# Antibody mutations against an archaeal helix-turn-helix regulator

The target is a helix-turn-helix transcriptional regulator from a Euryarchaeota archaeon.

Target sequence: MGSTPVEPPVPIVPFKNCPIATSLGVLGRKWSLLIIRDIGWKRADRFNALLRTIPGLTPRMLALRLSELEDADMIHRVETHNSPKLVRWALTKKGEDIMPVLMRLVAFGSRWFPERIFEDERPRTLAEIYPENGGNHPWITGAPD

Starting Fv, with heavy (HC) and light (LC) chains each numbered sequentially: VH: EVQLQQSGAELVKPGASVKLSCTASGFTISDKYMHWVKQRPEKGLEWIGRIYAGLGLKKYDPKFQDKATITADTSSNTAYLQLSSLTSEDTAVYYCAGQHELDLAYWGQGTTLTVSS VL: DIQMTQSPASLSASVGETVTITCRASGNIHSELAWYQQKQGKSPQLLVYNADSLEDGVPSRFSGSGSGTQYSLKINSLQPEDFGSYYCQHTFVTPWTFGGGTKLEIK

Here is the predicted structure of the unmutated complex.
């Protein structure tokens, strides 16, 4: 493990507002990233499906988070043809850009919390978890590290 | 003791624009949704739209998409409703409402807008 | 968009009677439904949220019920102060549409 701190990068353009703080205004609410995960990763696209995939999430909290994510254009409703209308959600392109961020959280958790995550409690890298040349998957190669 | 204080009654001519205001006390709008609701005489309540003031995120009923513009000024704790190209159909009482969880728990007193030649 | 159909549009009743107002949603709203009371010349006031939870200060003679697409507001033993207009609103997905309203009048 490295003993020399990495020098922080310096942006060549000024920020009017911090992009991390701005992103957390939407994504930093409890359940929001897990809802995005399950829509994009688990293909859970309906209200009751999302309730089943996220332990501890209540119906009112799910409704509130979906409303906020839709307003922020992270998810959108997909039209259905039958009556009564069934509401289904999918990630927008903006929402899909979160999937690489979630992959970095997998990397962080797998390194630093292996006792909680793995039966043998040993830390792992993304390459060890996703060995099929993880460098090719868009979620691993996308969005800046 | 949340209070929403709306601007006073307006009498305007067709074709004009008007901007109504709603100032909150007892809570800070920057982390809240603020809503606008229309009520015409002999008609029910119609949801116009809402704003999440901290990020400026807006949503409108499609019926009002080209009529209404919702804005907020977090420094003055005030939400605004601008209505353009006014016609007699815009004569109504306009309410602002503050959201708590998923409900309109706080209501202003309403602003009467009359559009008349 | 999800539409709310409220009935009846008007209702005449006497003090002491029990009345029921209904709302039907055009799609499942998962109990995200509010009821409002509006007295003449006043702003609407929240009565019931989440279909069946009473807002603080609302008398227990009011009760909400329902799930899925069908919801009701029941007022037991009507009092003089209960006359006015009532509106349902779903709060599941935008637009947060209201029902058409029910005007409750003294018979």
């Amino acid at each position: 493990m490295g003993s020399t701190p990495v020098e922080p990068p310096v942006p060549i353009v000024p920020f009017k507002n911090c992009p991390i703080a701005t992103s957390l205004g939407v994504l930093g609410r409890k359940w929001s990233l897990l809802i995005i995960r399950d829509i994009g990763w688990k293909r859970a696209d309906r209200f009751n499906a999302l309730l089943r995939t996220i332990p501890g999430l209540t119906p009112r909290m799910l409704a509130l988070r979906l409303s906020e994510l839709e307003d922020a254009d992270m998810i959108h409703r997909v039209e259905t043809h039958n009556s009564p209308k069934l509401v289904r959600w999918a990630l927008t392109k903006k929402g899909e850009d979160i999937m690489p961020v979630l992959m970095r959280l997998v990397a962080f958790g797998s390194r630093w919390f292996p006792e909680r995550i793995f039966e043998d409690e040993r830390p792992r890298t993304l390459a060890e978890i996703y060995p099929e040349n993880g460098g090719n998957h868009p979620w691993i190669t996308g969005a800046p590290d | 003791e949340v209070q929403l204080q709306q601007s006073g009654a307006e009498l305007v001519k067709p074709g004009a624009s008007v901007k109504l205001s709603c100032t909150a006390s007892g809570f800070t709008i920057s982390d809240k949704y603020m809503h606008w609701v229309k009520q015409r005489p002999e008609k029910g309540l119609e949801w116009i739209g809402r704003i999440y003031a901290g990020l400026g995120l807006k949503k409108y009923d499609p019926k009002f998409q080209d009529k209404a513009t919702i804005t907020a000024d977090t420094s003055s704790n005030t939400a605004y409703l601008q209505l353009s190209s006014l016609t007699s159909e815009d004569t109504a009482v306009y309410y602002c409402a503050g959201q708590h969880e998923l409900d309109l728990a706080y209501w202003g007193q309403g602003t009467t807008l009359t559009v008349s030649s | 968009d999800i539409q709310m159909t409220q009935s009846p549009a008007s209702l005449s009743a006497s003090v002491g009677e029990t009345v029921t107002i209904t709302c039907r949603a055009s799609g499942n709203i998962h109990s995200e439904l509010a009821w409002y009371q509006q007295k003449q010349g006043k702003s609407p006031q929240l009565l019931v949220y989440n279909a069946d939870s009473l807002e603080d200060g609302v008398p227990s003679r009011f009760s909400g019920s329902g799930s899925g697409t069908q919801y009701s507001l029941k007022i037991n033993s009507l009092q003089p102060e209960d006359f006015g207009s009532y509106y349902c609103q779903h709060t599941f997905v935008t637009p947060w549409t209201f029902g058409g309203g029910t005007k409750l009048e003294i018979k």

All structures and effects here come from comparing computed predictions, not from measurements.

## Round 1: HC A53P and K58L

HC CDR-H2 takes A to P at position 53 and K to L at position 58. Neither original residue holds a lasting contact with the target.

In a word, the predicted effect is neutral. The replacements also stay clear of the target, which probably explains the indifference. The starting design remains the current lead.

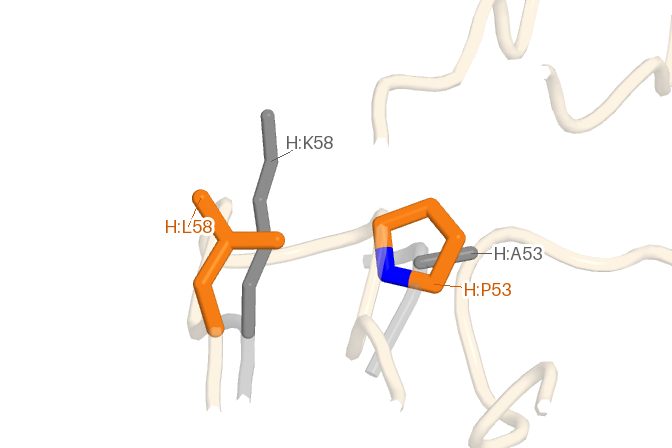
HC A53P and K58L, with no target residue close enough to draw; in close-ups, old side chains are gray, new ones orange and target residues blue. Here and below, any dashes link polar atoms that lie close in one sampled model; some don't hold up in repeat predictions, and the text doesn't count them.

## Round 2: LC H30A and E32D

LC CDR-L1 takes H to A at position 30 and E to D at position 32. The histidine rests against target F47, while the glutamate lies against target A63 and forms a salt bridge with target R60.

The variant is predicted to bind far less strongly than the current lead and is dropped. It cannot be placed reliably on the target. Both side chains shrink, so lost reach toward target F47 and R60 is a plausible cause.

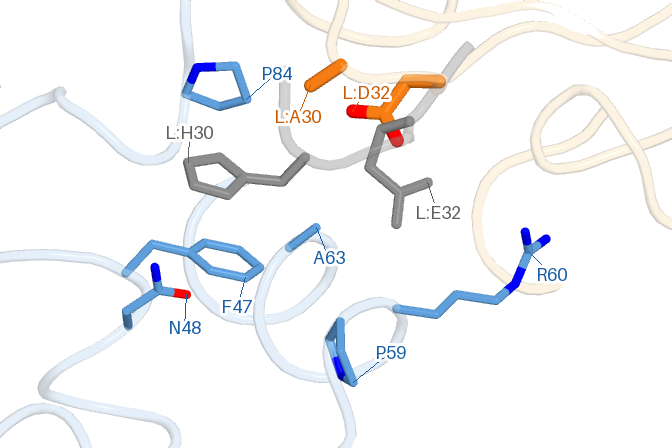
LC H30A and E32D beside target F47, R60 and A63.

## Round 3: HC L102V and LC H30R

The mutations are L to V at HC position 102 and H to R at LC position 30. The leucine, in CDR-H3, nestles against target R60, A63 and L64; the histidine meets target F47.

With these mutations, predicted affinity slips, and the current lead stands. The binding geometry is too uncertain to reveal new contacts. Valine may be too short for the helix surface, or arginine a poor substitute for a ring.

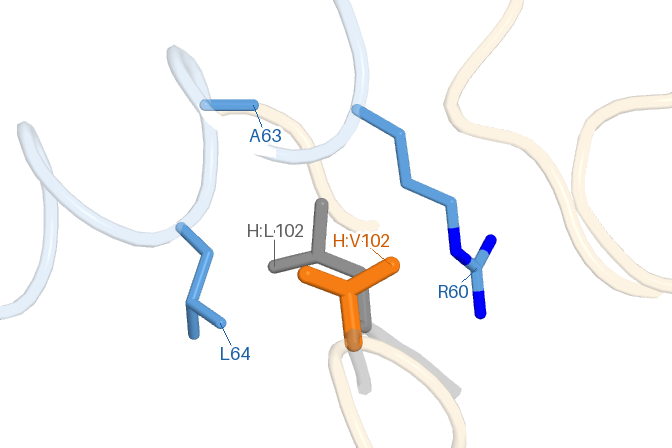
HC L102V beside target R60, A63 and L64.

## Round 4: HC Y33R and H100K

HC takes Y to R at position 33 and H to K at position 100. The CDR-H1 tyrosine leans on target D71 and hydrogen-bonds to it. The histidine has no persistent target partner.

The prediction, in a word, is better, and this variant becomes the current lead. HC R33 forms a salt bridge with target D71, lies along S67 and E68, and hydrogen-bonds to S67, while HC R50 loses its bond to that serine. HC K100 makes no lasting contact. A positive charge likely suits this acidic stretch of helix, though the two mutations are not tested separately.

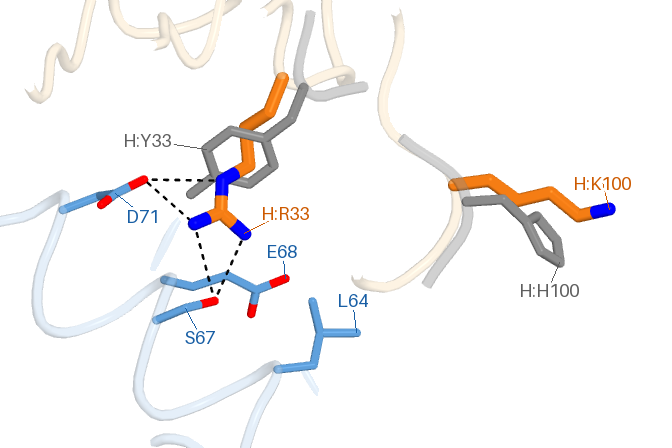
HC Y33R and H100K near target L64, S67, E68 and D71.

## Round 5: HC R33F and L55M

HC takes R to F at position 33 and L to M at position 55. The arginine engages target S67, E68 and D71, and the leucine covers target G25.

Summed up, the predicted result is much worse, so neither mutation is kept. HC F33 touches only target E68, and HC M55 merely grazes T22, G25 and V26. HC R50 regains its bond to target S67 and HC L57 meets D71, but these apparently cannot offset the lost salt bridge and looser fit.

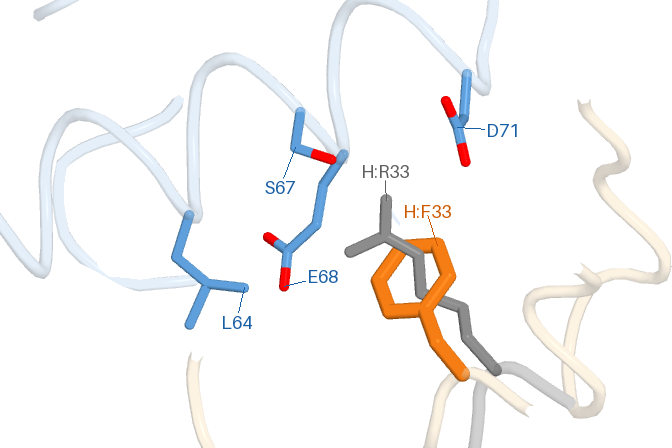
HC R33F beside target S67, E68 and D71.

## Round 6: HC R33Y, Y52F and L104F

HC takes R to Y at position 33, Y to F at position 52 and L to F at position 104. The arginine pairs with target D71, the tyrosine hydrogen-bonds to target loop residue R29, and the leucine has no regular contact.

Modelled binding is far weaker than the current lead's, and the variant is discarded. HC Y33 hydrogen-bonds to target D71 without a complementary charge. HC F52, lacking a hydroxyl, only brushes target R29, and HC F104 finds no partner. The two polar losses probably add up.

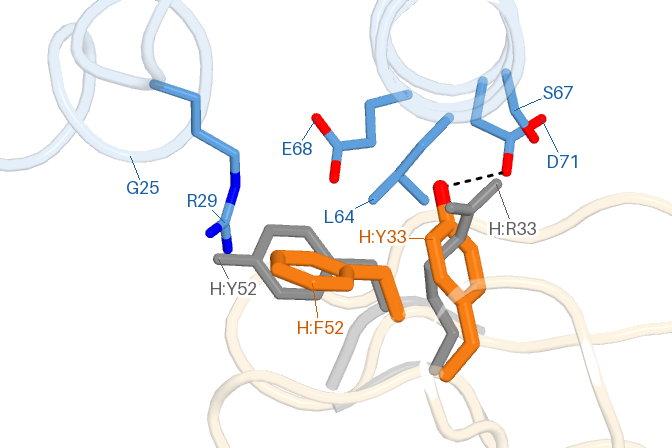
HC R33Y and Y52F near target R29, S67, E68 and D71.

## Round 7: HC L55N and LC E32L

The mutations are L to N at HC position 55, which covers target G25, and E to L at LC position 32, which pairs with target R60 and touches A63.

Expected affinity falls, leaving the current lead in place. LC L32 lies against target R60 and A63 without a salt bridge. HC N55 trades target G25 for a hydrogen bond to the D71 backbone, and HC K59 gains a salt bridge with target E70. Meanwhile, HC Y52 releases target R29 and HC R33 releases S67. This rearrangement may cost more than it returns.

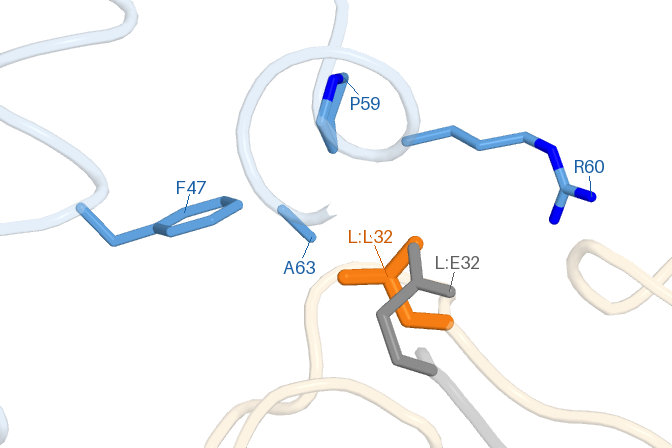
LC E32L beside target R60 and A63.

## Round 8: HC R33Y and LC H30F

The mutations are R to Y at HC position 33, which engages target S67, E68 and D71, and H to F at LC position 30, which meets target F47.

One word covers the prediction: worse. The pair is set aside. LC F30 maintains the contact with target F47, whereas HC Y33 holds only D71, making the missing arginine the likelier cause.

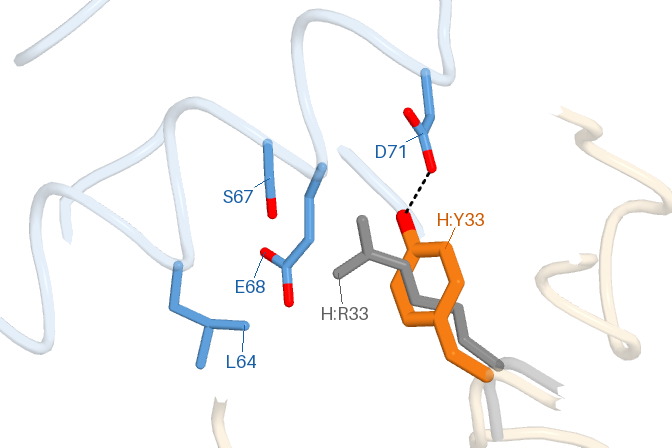
HC R33Y beside target S67, E68 and D71.

## Round 9: HC R33Y and LC H30Y

R to Y at HC position 33 now accompanies H to Y at LC position 30. The outgoing arginine bridges to target D71, and the histidine touches target F47.

This variant is computed to bind less strongly than the current lead, which stays. LC Y30 rests on target F47, HC Y33 bonds to D71, and HC R50 recovers S67. Similar results with two different LC rings point toward the shared loss of HC R33.

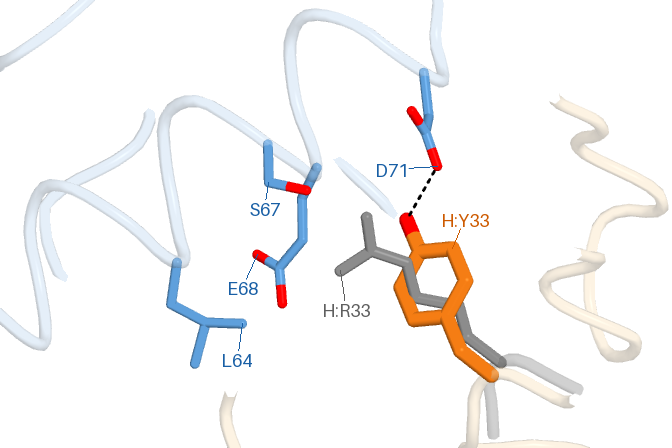
HC R33Y near target L64, S67, E68 and D71.

## Round 10: HC Q99E and LC H30Y

The mutations are Q to E at HC position 99, which skims target L64, and H to Y at LC position 30, against target F47.

Here predicted affinity climbs, and both mutations enter the current lead. Each new residue keeps its predecessor's contact. Nearby, HC E101 exchanges its salt bridge to target R60 for a backbone hydrogen bond and contact with L64, while HC R33 sits less closely against target S67. A larger ring or a resettled CDR-H3 might help, but the contacts do not clearly explain the gain.

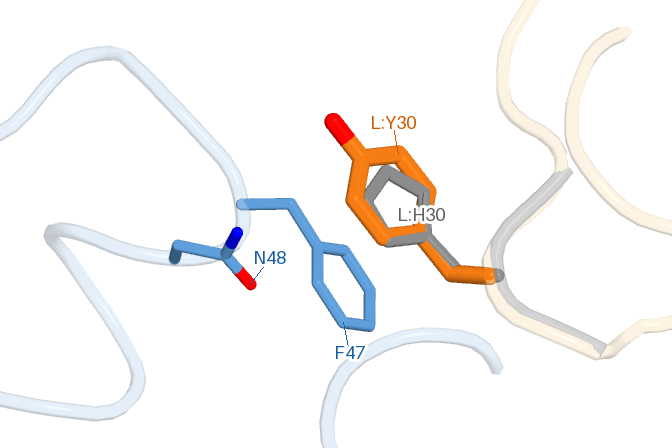
LC H30Y beside target F47 and N48.

## Round 11: HC R50I and K59R

HC takes R to I at position 50 and K to R at position 59. The arginine forms a salt bridge with target D71, and the lysine lies against target E70 and D71.

The computed verdict is far worse, and the current lead is unchanged. No dependable complex emerges. Since position 59 keeps its charge, removing a positive partner from target D71 is the more natural suspect.

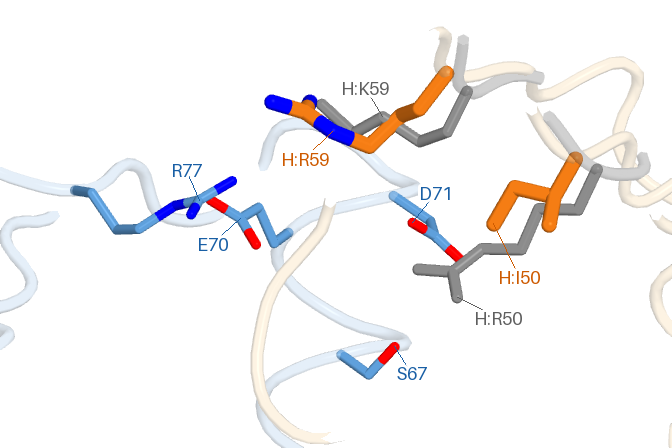
HC R50I and K59R near target S67, E70, D71 and R77.

## Round 12: LC Y30D, Y49M and F92L

LC takes Y to D at position 30, Y to M at framework position 49 and F to L at position 92. The tyrosines touch target F47 and, faintly, R60, respectively. The CDR-L3 phenylalanine fits against target F47, V87 and W89.

Predicted binding is weaker than the current lead's, so none is retained. LC D30 and M49 keep their predecessors' partners, but LC L92 misses target W89. LC T94 loses its hydrogen bonds to target R77, which gains a salt bridge with LC D1. Reduced aromatic contact and the lost bonds may outweigh the new polar contacts.

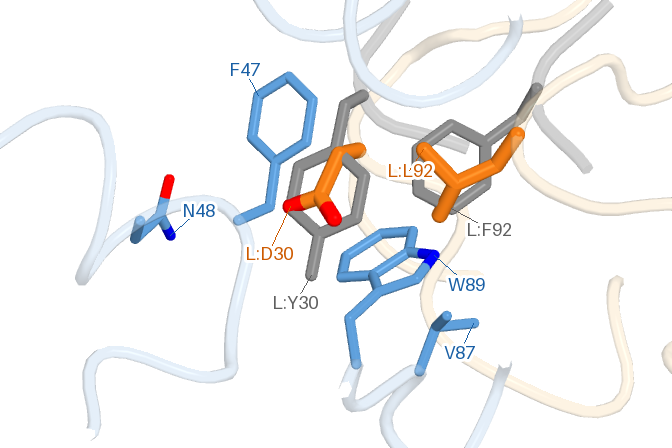
LC Y30D and F92L beside target F47, N48, V87 and W89.

## Round 13: HC L55S, LC Y30W and T94N

The mutations are L to S at HC position 55, Y to W at LC position 30 and T to N at LC position 94. The leucine now covers target T22, G25 and V26, the tyrosine meets F47, and the threonine hydrogen-bonds to strand residue R77 through backbone and side chain.

Modelled affinity drops sharply, and the variant is rejected. HC S55 loses touch with the target. LC W30 extends to target N48, while LC N94 keeps only the backbone bond to R77 and adds bonds to E70 and D71. The uncovered helix patch and loosened hold on target R77 are plausible costs.

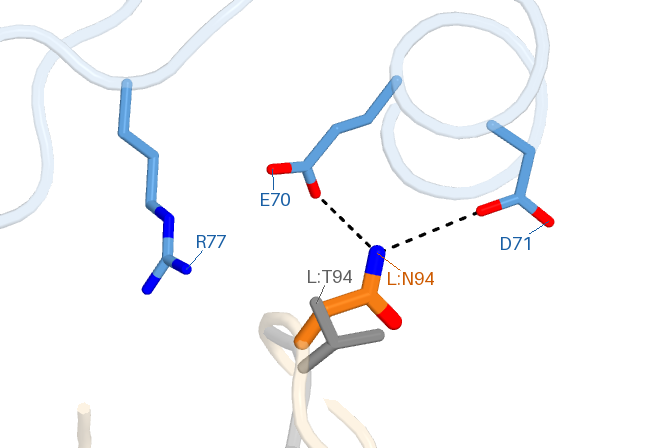
LC T94N beside target E70, D71 and R77.

## Round 14: HC R50Y and LC F92M

The mutations are R to Y at HC position 50, a salt-bridge partner of target D71, and F to M at LC position 92, against target F47, V87 and W89.

In short, the prediction is much worse, and the current lead holds. The variant's placement is unreliable. Losing either the charge or the rigid ring could be responsible, as both positions have also fared poorly in earlier combinations.

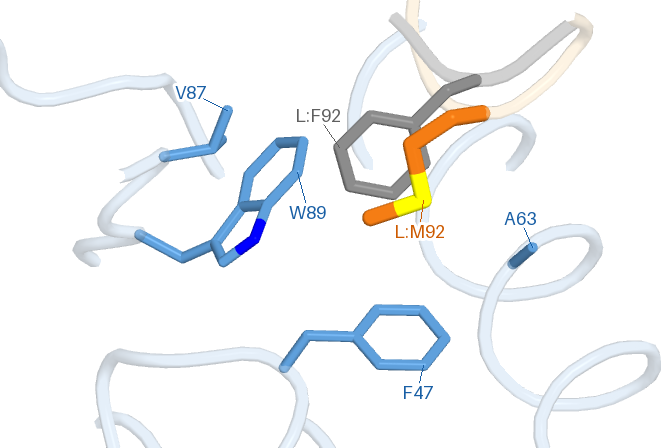
LC F92M beside target F47, V87 and W89.

## Round 15: HC E101M and LC Y30W

The mutations are E to M at HC position 101 and Y to W at LC position 30. The glutamate touches target L64 and bonds through its backbone to R60; the tyrosine meets target F47.

The variant is expected to bind about as strongly as the current lead, which is retained. HC M101 preserves the backbone bond and lies along target R60, and LC W30 spans F47 and N48. A backbone bond needs no particular side chain, which may explain the tolerance.

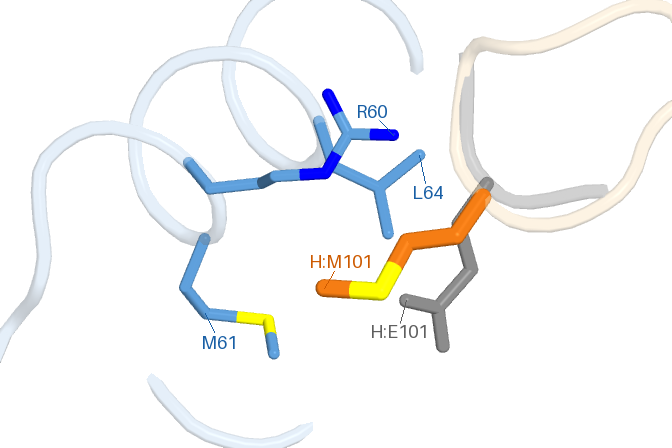
HC E101M beside target R60, M61 and L64.

## Round 16: HC K58L, LC E32L and W96Y

The mutations are K to L at HC position 58, E to L at LC position 32 and W to Y at LC position 96. Only the glutamate has stable contacts, pairing with target R60 and touching A63.

Predicted affinity rises, and all three are carried forward. HC L58 stays clear, LC Y96 grazes target S67, and LC L32 lies against R60 and A63. Target R60 gains a salt bridge with HC E101, a bond to the HC K100 backbone and contact with LC Y49, though it loses HC L102. This regrouping may compensate for the removed charge. LC L32 also appears in round 7's predicted decline, so its value seems to depend on its companions.

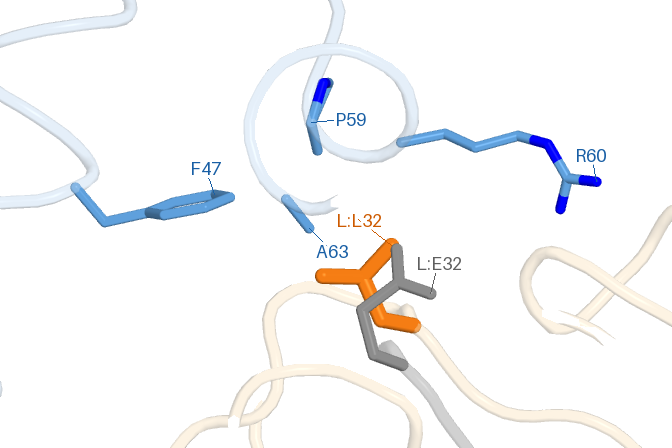
LC E32L near target F47, P59, R60 and A63.

## The resulting design

The best design overall comes from round 16 and carries HC Y33R, K58L, Q99E and H100K with LC H30Y, E32L and W96Y. Its interface is modelled with confidence, and it is predicted to bind far more strongly than the start.

Final sequence: VH: EVQLQQSGAELVKPGASVKLSCTASGFTISDKRMHWVKQRPEKGLEWIGRIYAGLGLLKYDPKFQDKATITADTSSNTAYLQLSSLTSEDTAVYYCAGEKELDLAYWGQGTTLTVSS VL: DIQMTQSPASLSASVGETVTITCRASGNIYSLLAWYQQKQGKSPQLLVYNADSLEDGVPSRFSGSGSGTQYSLKINSLQPEDFGSYYCQHTFVTPYTFGGGTKLEIK

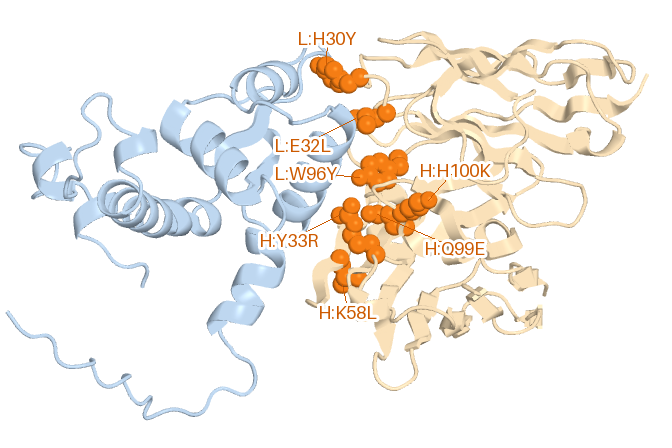
The whole final complex, with the target pale blue, the binder pale orange and side chains that differ from the start as orange spheres.

## What this target wants from a binder

The predictions favor arginines at HC 33 and 50, both pairing with target D71. Target R60 is best served by a mixed surround: acidic HC E101 and D103, CDR-H3 backbone bonds, and contact from LC L32, Y49 and N50. HC 101 also appears to tolerate methionine.

Around target F47, V87 and W89, the predictions favor aromatic rings, with phenylalanine at LC 92 and tyrosine, or possibly tryptophan, at LC 30. Leucines suit the helix surfaces, with HC 55 over target G25 and HC 102 against A63 and L64. HC Y52 and LC T94 supply hydrogen bonds to target R29 and R77.

Although mutations were only assessed in combination, the predictions argue against neutralizing either arginine, replacing those leucines, removing the rings at LC 30 and 92, or giving up those hydrogen bonds.